Mutating a minibinder against a DUF985 domain-containing protein

This site on a DUF985 domain-containing protein is mostly loops, where prolines and phenylalanines lie among acidic side chains and exposed backbone. A binder must cover the nonpolar patches without stranding the polar groups between them. Ours has 63 residues, forming two helices joined by a loop. All structures and binding outcomes here are computed predictions, not measurements.

Target sequence: MPSAAEMIARLKLQPHPEGGHFRETFRDPRCDASGRSFSTAIYFLLASGERSHWHRIDAIEVWHYYAGAALALEIADADGHRAIRLGPDVAAGEQPQAIVPPHAWQAAVTTGDWTLVGCTVAPGFAFEHFELAPPDWSPLRR

Starting binder: MTEKEFKDMATYLEKISMIAELGYEQIIKNKSPKSTPEEIKERLRKFEEAIDKQKKYVKDLLQ

Predicted complex (target, then binder):
């Protein structure tokens, strides 16, 4: 199996501020009146020891499993907290796809050496609408 | 300030710097052809405000 470093090099991924590595693979050239793309897609890779730290955006985000170990995704919003095991083994309760509502806090870790996913965002991802929580912050604190 | 807090502050500042750089480039490179200069200026202004809000963790540690 390729290492995380080999995957990062082959897919030409760069560090993401939330943690892990990414590359934008698609940005819809069609935009709304404000100049925001209708949708975007990235490759996103998390390796062992890395975390996608608590972050939120103002748009729908869909995580699509591609390869590697299953990913533990947490989502927290006004409706509560839920944990999703993103992976290919549907018979074992894994989901290959997970939807994060706008404004929900999300965080993730791989359950093995690495996980590769796609993340699609509609309306398109913009760092001007991205919020990264401080270190040690969690919406799950009592 | 503990060693952990100092390391966490430095790491968070690095990540905020990454967000600012990526976001500024995104606004400039990926603007709609329909966007006016005034609309782009307002997006940049709002983004600067958002960056400042995300620095609140660091400001609290320095108090």
């Amino acid at each position: 199996m390729p290492s995380a470093a080999e995957m990062i090099a082959r897919l030409k991924l760069q560090p993401h501020p939330e943690g892990g590595h990414f590359r934008e693979t698609f940005r819809d050239p069609r935009c709304d009146a404000s100049g925001r793309s209708f949708s975007t897609a990235i490759y996103f890779l998390l390796a062992s020891g890395e975390r996608s730290h608590w972050h939120r955006i103002d748009a729908i985000e869909v995580w699509h499993y591609y390869a590697g170990a299953a990913l533990a995704l947490e989502i927290a919003d006004a409706d509560g907290h839920r944990a999703i095991r993103l992976g290919p083994d549907v018979a074992a309760g894994e989901q290959p796809q997970a939807i994060v509502p706008p404004h929900a806090w999300q965080a993730a870790v791989t359950t093995g050496d690495w996980t590769l996913v796609g993340c699609t965002v509609a309306p398109g991802f913009a760092f001007e609408h991205f919020e990264l929580a401080p270190p040690d912050w969690s919406p799950l604190r009592r | 300030m503990t060693e952990k807090e100092f390391k966490d502050m430095a790491t968070y500042l690095e990540k905020i710097s990454m967000i600012a750089e990526l976001g500024y480039e995104q606004i400039i490179k990926n603007k709609s052809p329909k966007s006016t200069p005034e609309e782009i200026k307002e997006r940049l202004r709002k983004f600067e405000e958002a960056i400042d809000k995300q620095k609140k963790y660091v400001k609290d540690l320095l108090q």

The first candidate carries K4->Y and Q26->W in helix 1, where K4 forms a salt bridge with target D136 and Q26 hydrogen-bonds to the backbone of target F127. The predicted effect on binding is strongly unfavorable. Y4 makes no lasting contact, and W26 rests against target R27. Either lost polar interaction could be responsible.

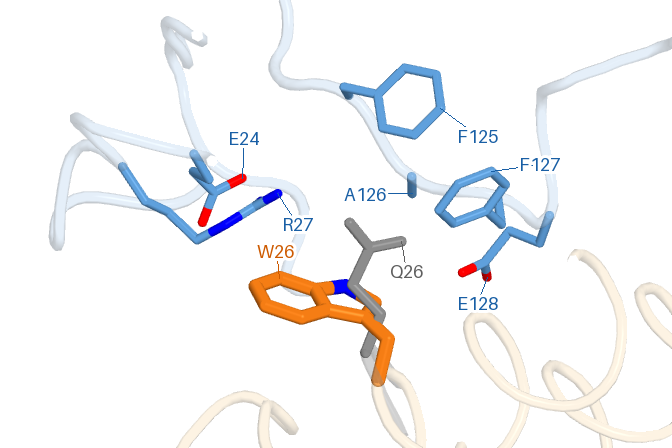
Q26->W, old side chain gray and new orange, with target R27, F125 and F127 in blue. In every panel, a dashed line is a polar contact in that particular model; only those that persist from model to model count as bonds in the text.

L61->K changes a helix 2 residue with no stable target contact. Swapped into the parent sequence, it boosts predicted binding and is kept. K61 makes no stable contact either. Binder M9 gains target P135 while binder Q54 loses its hydrogen bonds to the target backbone, so the contacts hardly explain the gain.

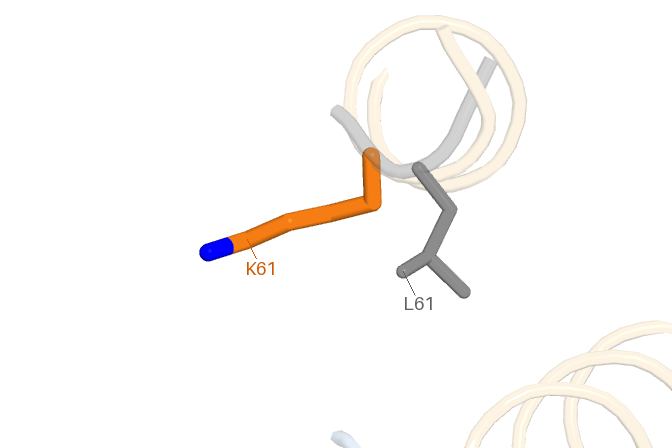
L61->K, with no target residue close enough to draw.

Next come Y12->I and Y57->L. In helix 1, Y12 lies along target L132 through P135 and hydrogen-bonds to the L132 backbone; in helix 2, Y57 touches target P134. I'd call the pair a loser for predicted binding. L57 holds its contact but I12 reaches only P135, suggesting that the Y12 ring is missed.

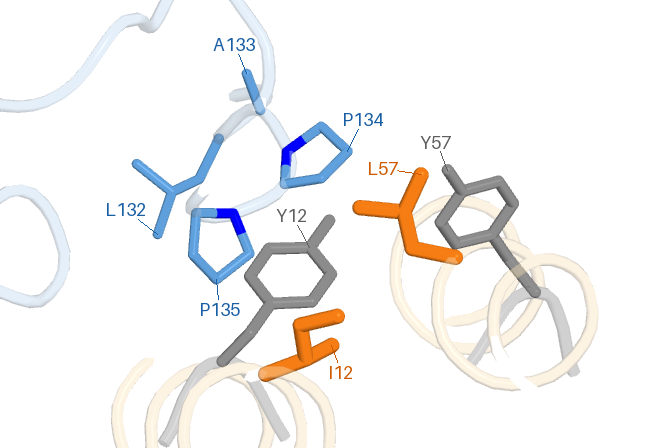
Y12->I and Y57->L beside target L132 through P135.

Q54->L replaces a helix 2 glutamine that now only grazes target L132. It appears highly detrimental to modelled binding. The binder can no longer be placed reliably, perhaps because leucine cannot satisfy the nearby backbone's polar groups.

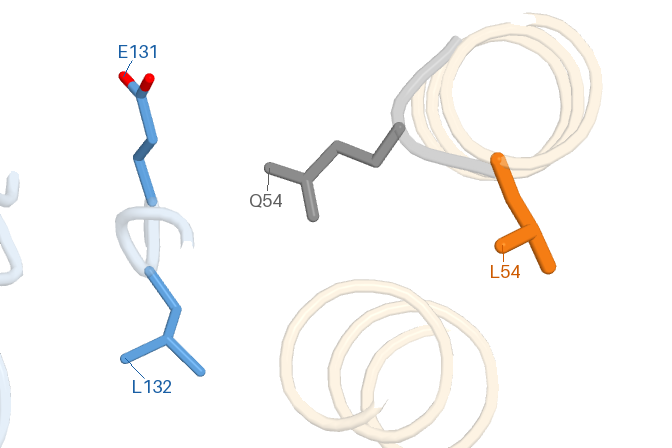
Q54->L overlaid on the parent pose, with target E131 and L132.

D8->P alters a helix 1 contact with target P135, and F47->M a helix 2 contact with target F127 and E128. Their computed effect on binding is essentially null, so neither is kept. Both new residues retain those partners, and methionine plausibly supplies enough nonpolar surface to replace the ring.

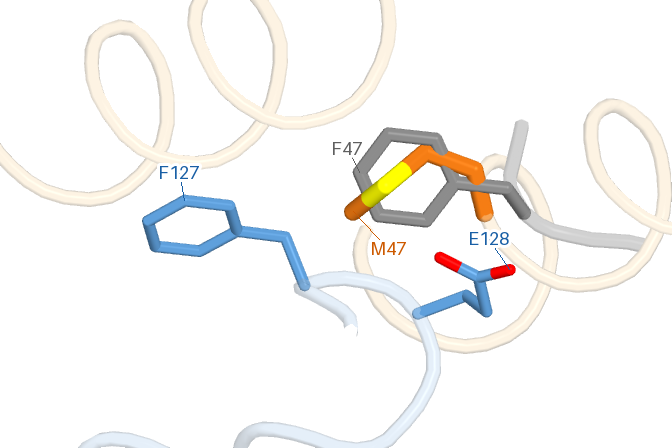
F47->M beside target F127 and E128.

Y12->K and F47->H replace the aromatics lying against target L132 through P135 and target F127 and E128, respectively. Together they severely impair predicted binding. K12 hydrogen-bonds to the target backbone but packs only against P135, and H47 merely brushes its partners. Backbone bonds apparently cannot make up for the lost packing.

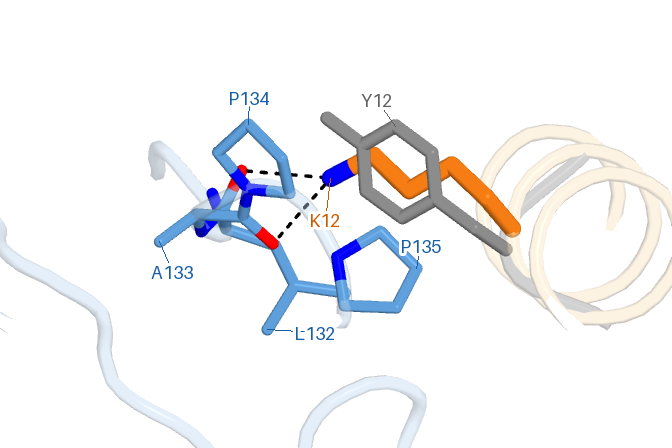
Y12->K beside target L132 through P135.

K15->E reverses a helix 1 charge lying against target P17 and L132. I'd expect this one to be a loser for binding. Its contacts are unchanged, so the cause may be longer-range repulsion from a site rich in acidic residues.

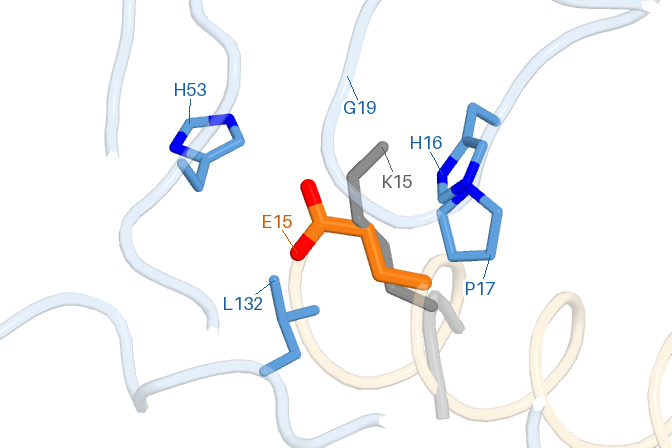
K15->E with target H16, P17 and L132.

Y12->I, facing target L132 through P135, now comes with I27->N, at a helix 1 contact with target E128. The pair appears very detrimental to predicted binding. No dependable pose emerges. Removing nonpolar packing at two distant points along the helix may be too much.

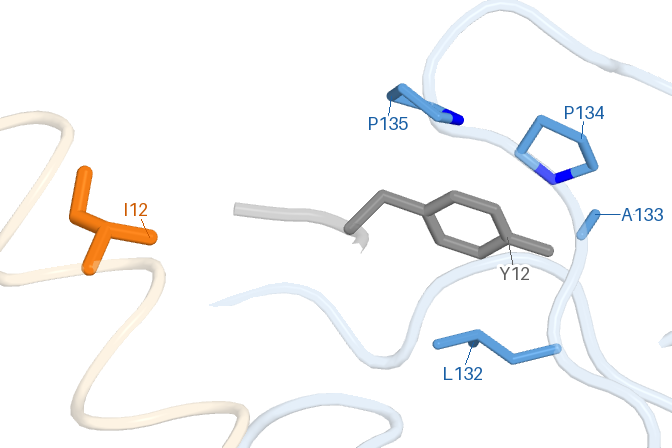
Y12->I overlaid on the parent pose, with target L132 through P135.

Y12->L changes the same tyrosine, alongside S32->W in the binder loop, where serine touches target C31 and G35. The modelled effect on binding is unfavorable. The binder shifts, with W32 meeting target R27, G35, R36 and A126 while L12 scarcely reaches P135. Either the shift or the missing tyrosine could outweigh the added surface.

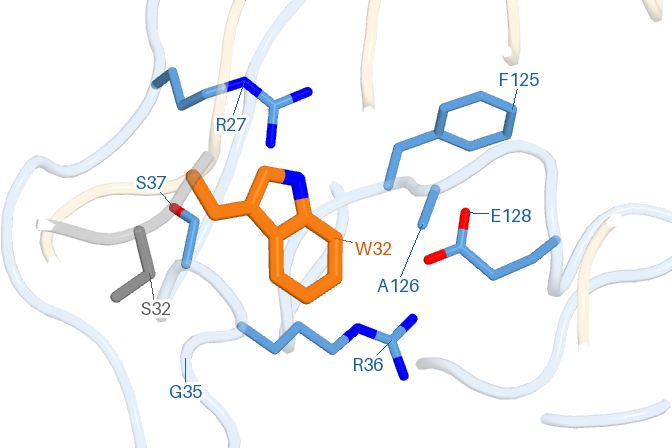
S32->W with target R27, G35, R36 and A126.

M9->Q puts an amide where helix 1 touches target P135. In the parent sequence, it leaves predicted binding about the same and is not kept. Q9 makes the same contact, which seems not to require methionine.

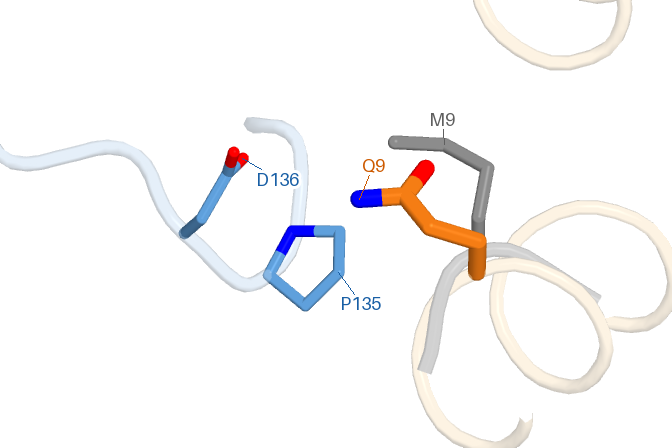
M9->Q beside target P135 and D136.

F47->H now comes alone, at the contact with target F127 and E128. I'd call it neutral for predicted binding, and the parent sequence stands. Histidine retains both partners here, which points to Y12->K as the main liability in their earlier pairing.

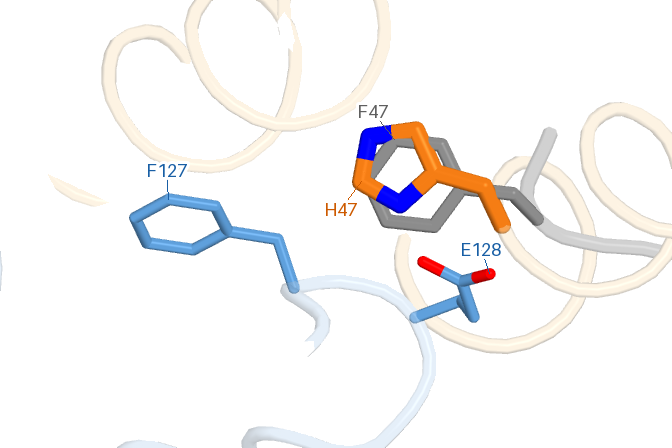
F47->H beside target F127 and E128.

E39->Q and F47->L both fall in helix 2, where E39 has no persistent partner and F47 meets target F127 and E128. The pair appears beneficial to computed binding and is carried forward. Q39 hydrogen-bonds to the backbone of target A33 and touches S34, while L47 preserves the ring's contacts. Binder L22 also gains target F22, and binder Q26 bonds to the target F125 backbone. The added hydrogen bonds may help, but neither mutation can be credited alone.

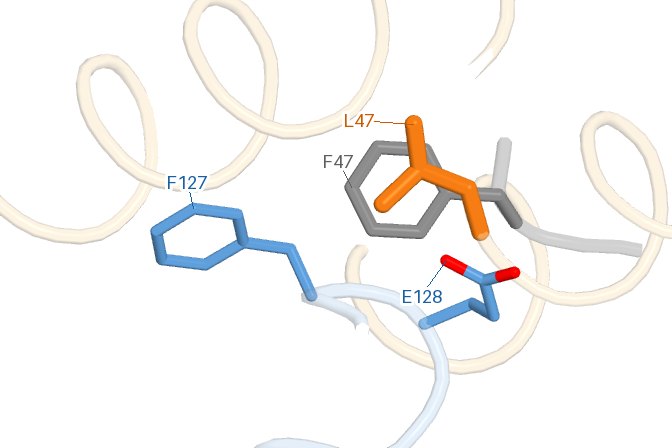
F47->L beside target F127 and E128.

K31->P in the loop and E49->K in helix 2 change residues without lasting target contacts. The predicted effect on binding is about nil, and neither is kept. Both still make no steady contact, probably explaining the indifference.

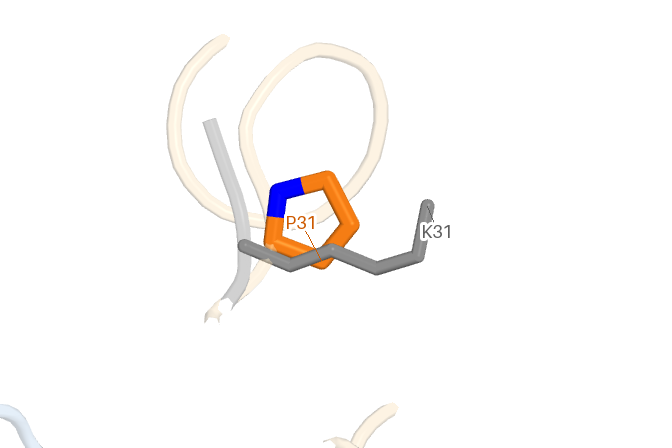
K31->P, with no target residue near enough to show.

E49->K returns with Q54->L. In the current parent sequence, Q54 lies against target E131 and hydrogen-bonds to the target L132 backbone. Swapped in together, they sharply impair modelled binding. No reliable pose remains, and since E49->K was just tolerated, suspicion falls on the leucine.

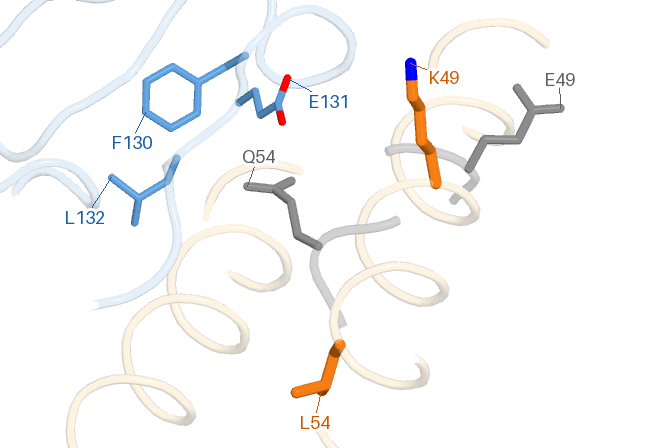
Q54->L and E49->K overlaid on the parent pose, with target F130, E131 and L132.

Q54->L by itself removes that same amide from beside target E131 and L132. I'd call it a heavy loser for predicted binding. Again the binder finds no convincing placement, so this mutation suffices, probably by leaving the target backbone without a polar partner.

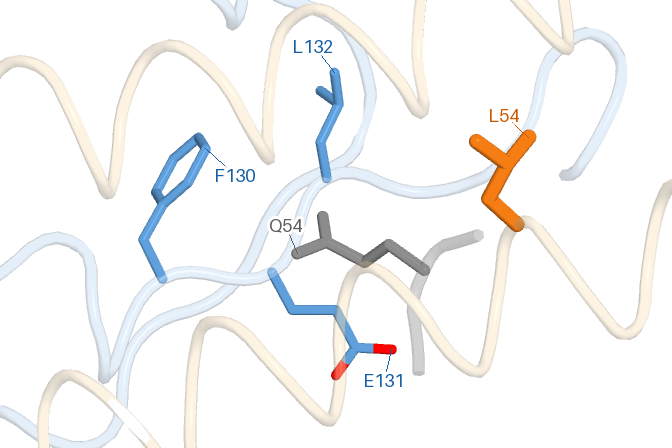
Q54->L overlaid on the parent pose, near target F130, E131 and L132.

Another candidate combines Q54->L with K34->G, at a loop position without a stable target contact. This appears severely detrimental to computed binding. The pose is again uncertain; any flexibility from glycine seems unable to compensate for the missing amide.

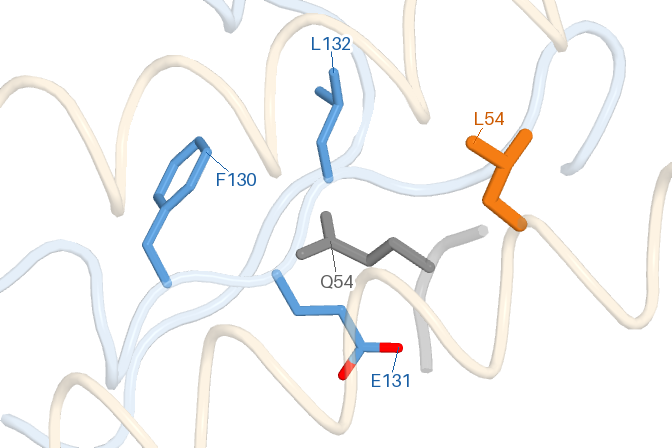
Q54->L superposed on the parent pose, beside target F130 through L132.

S32->P replaces a loop serine that now hydrogen-bonds to the backbone of target P29 and touches C31. The expected effect on binding is roughly null, and serine stays. Proline keeps C31 but loses the hydrogen bond, a cost perhaps offset as binder Y57 and K61 engage target D136.

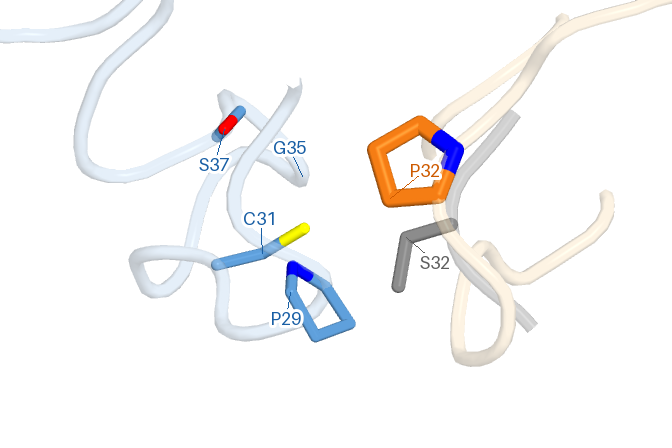
S32->P with target P29, C31 and G35.

R43->I and Y57->G change helix 2, where R43 forms a salt bridge with target E128 and Y57 covers target P134 and P135. Placed in the parent sequence, they impair predicted binding. I43 still touches E128 but cannot pair with its charge, and G57 loses the prolines. Either loss could account for the result.

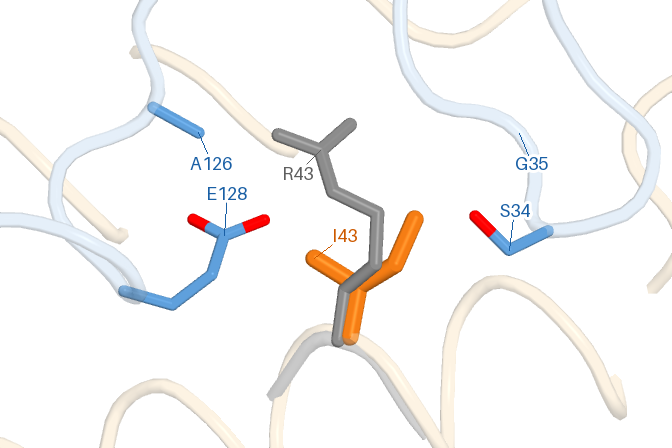
R43->I with target S34, G35, A126 and E128.

The best design carries E39->Q, F47->L and L61->K, and is predicted to bind better than the start, with a confidently modelled interface.

Final binder: MTEKEFKDMATYLEKISMIAELGYEQIIKNKSPKSTPEQIKERLRKLEEAIDKQKKYVKDKLQ

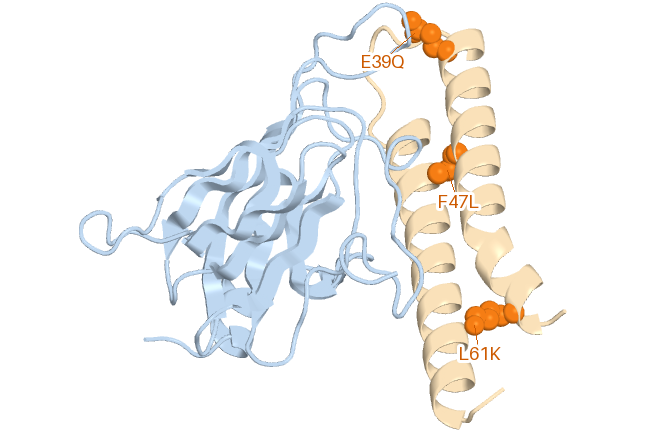
The final complex, target pale blue and binder pale orange, with side chains that differ from the start as orange spheres.

For this target, the predictions favor tyrosine at binder position 12, spanning target L132 through P135, and glutamine at 54, beside the backbone of that same stretch. They disfavor leucine at 54 and glutamate in place of lysine at 15. Every candidate replacing Y12 also fares worse, though each carries a second mutation. Binder M18, I19 and L22 supply nonpolar packing around target P17 and F127, but their tolerance for change is untested.

On the weaker evidence of paired mutations, the predictions favor glutamines at binder positions 26 and 39 to bond with the target backbone, arginine at 43 against target E128, and tyrosine at 57 over the target prolines. Position 47 accepts leucine, methionine or histidine in place of phenylalanine, and lysine is preferred to leucine at 61. Above all, they argue against trading the binder's backbone-reading side chains for purely greasy ones.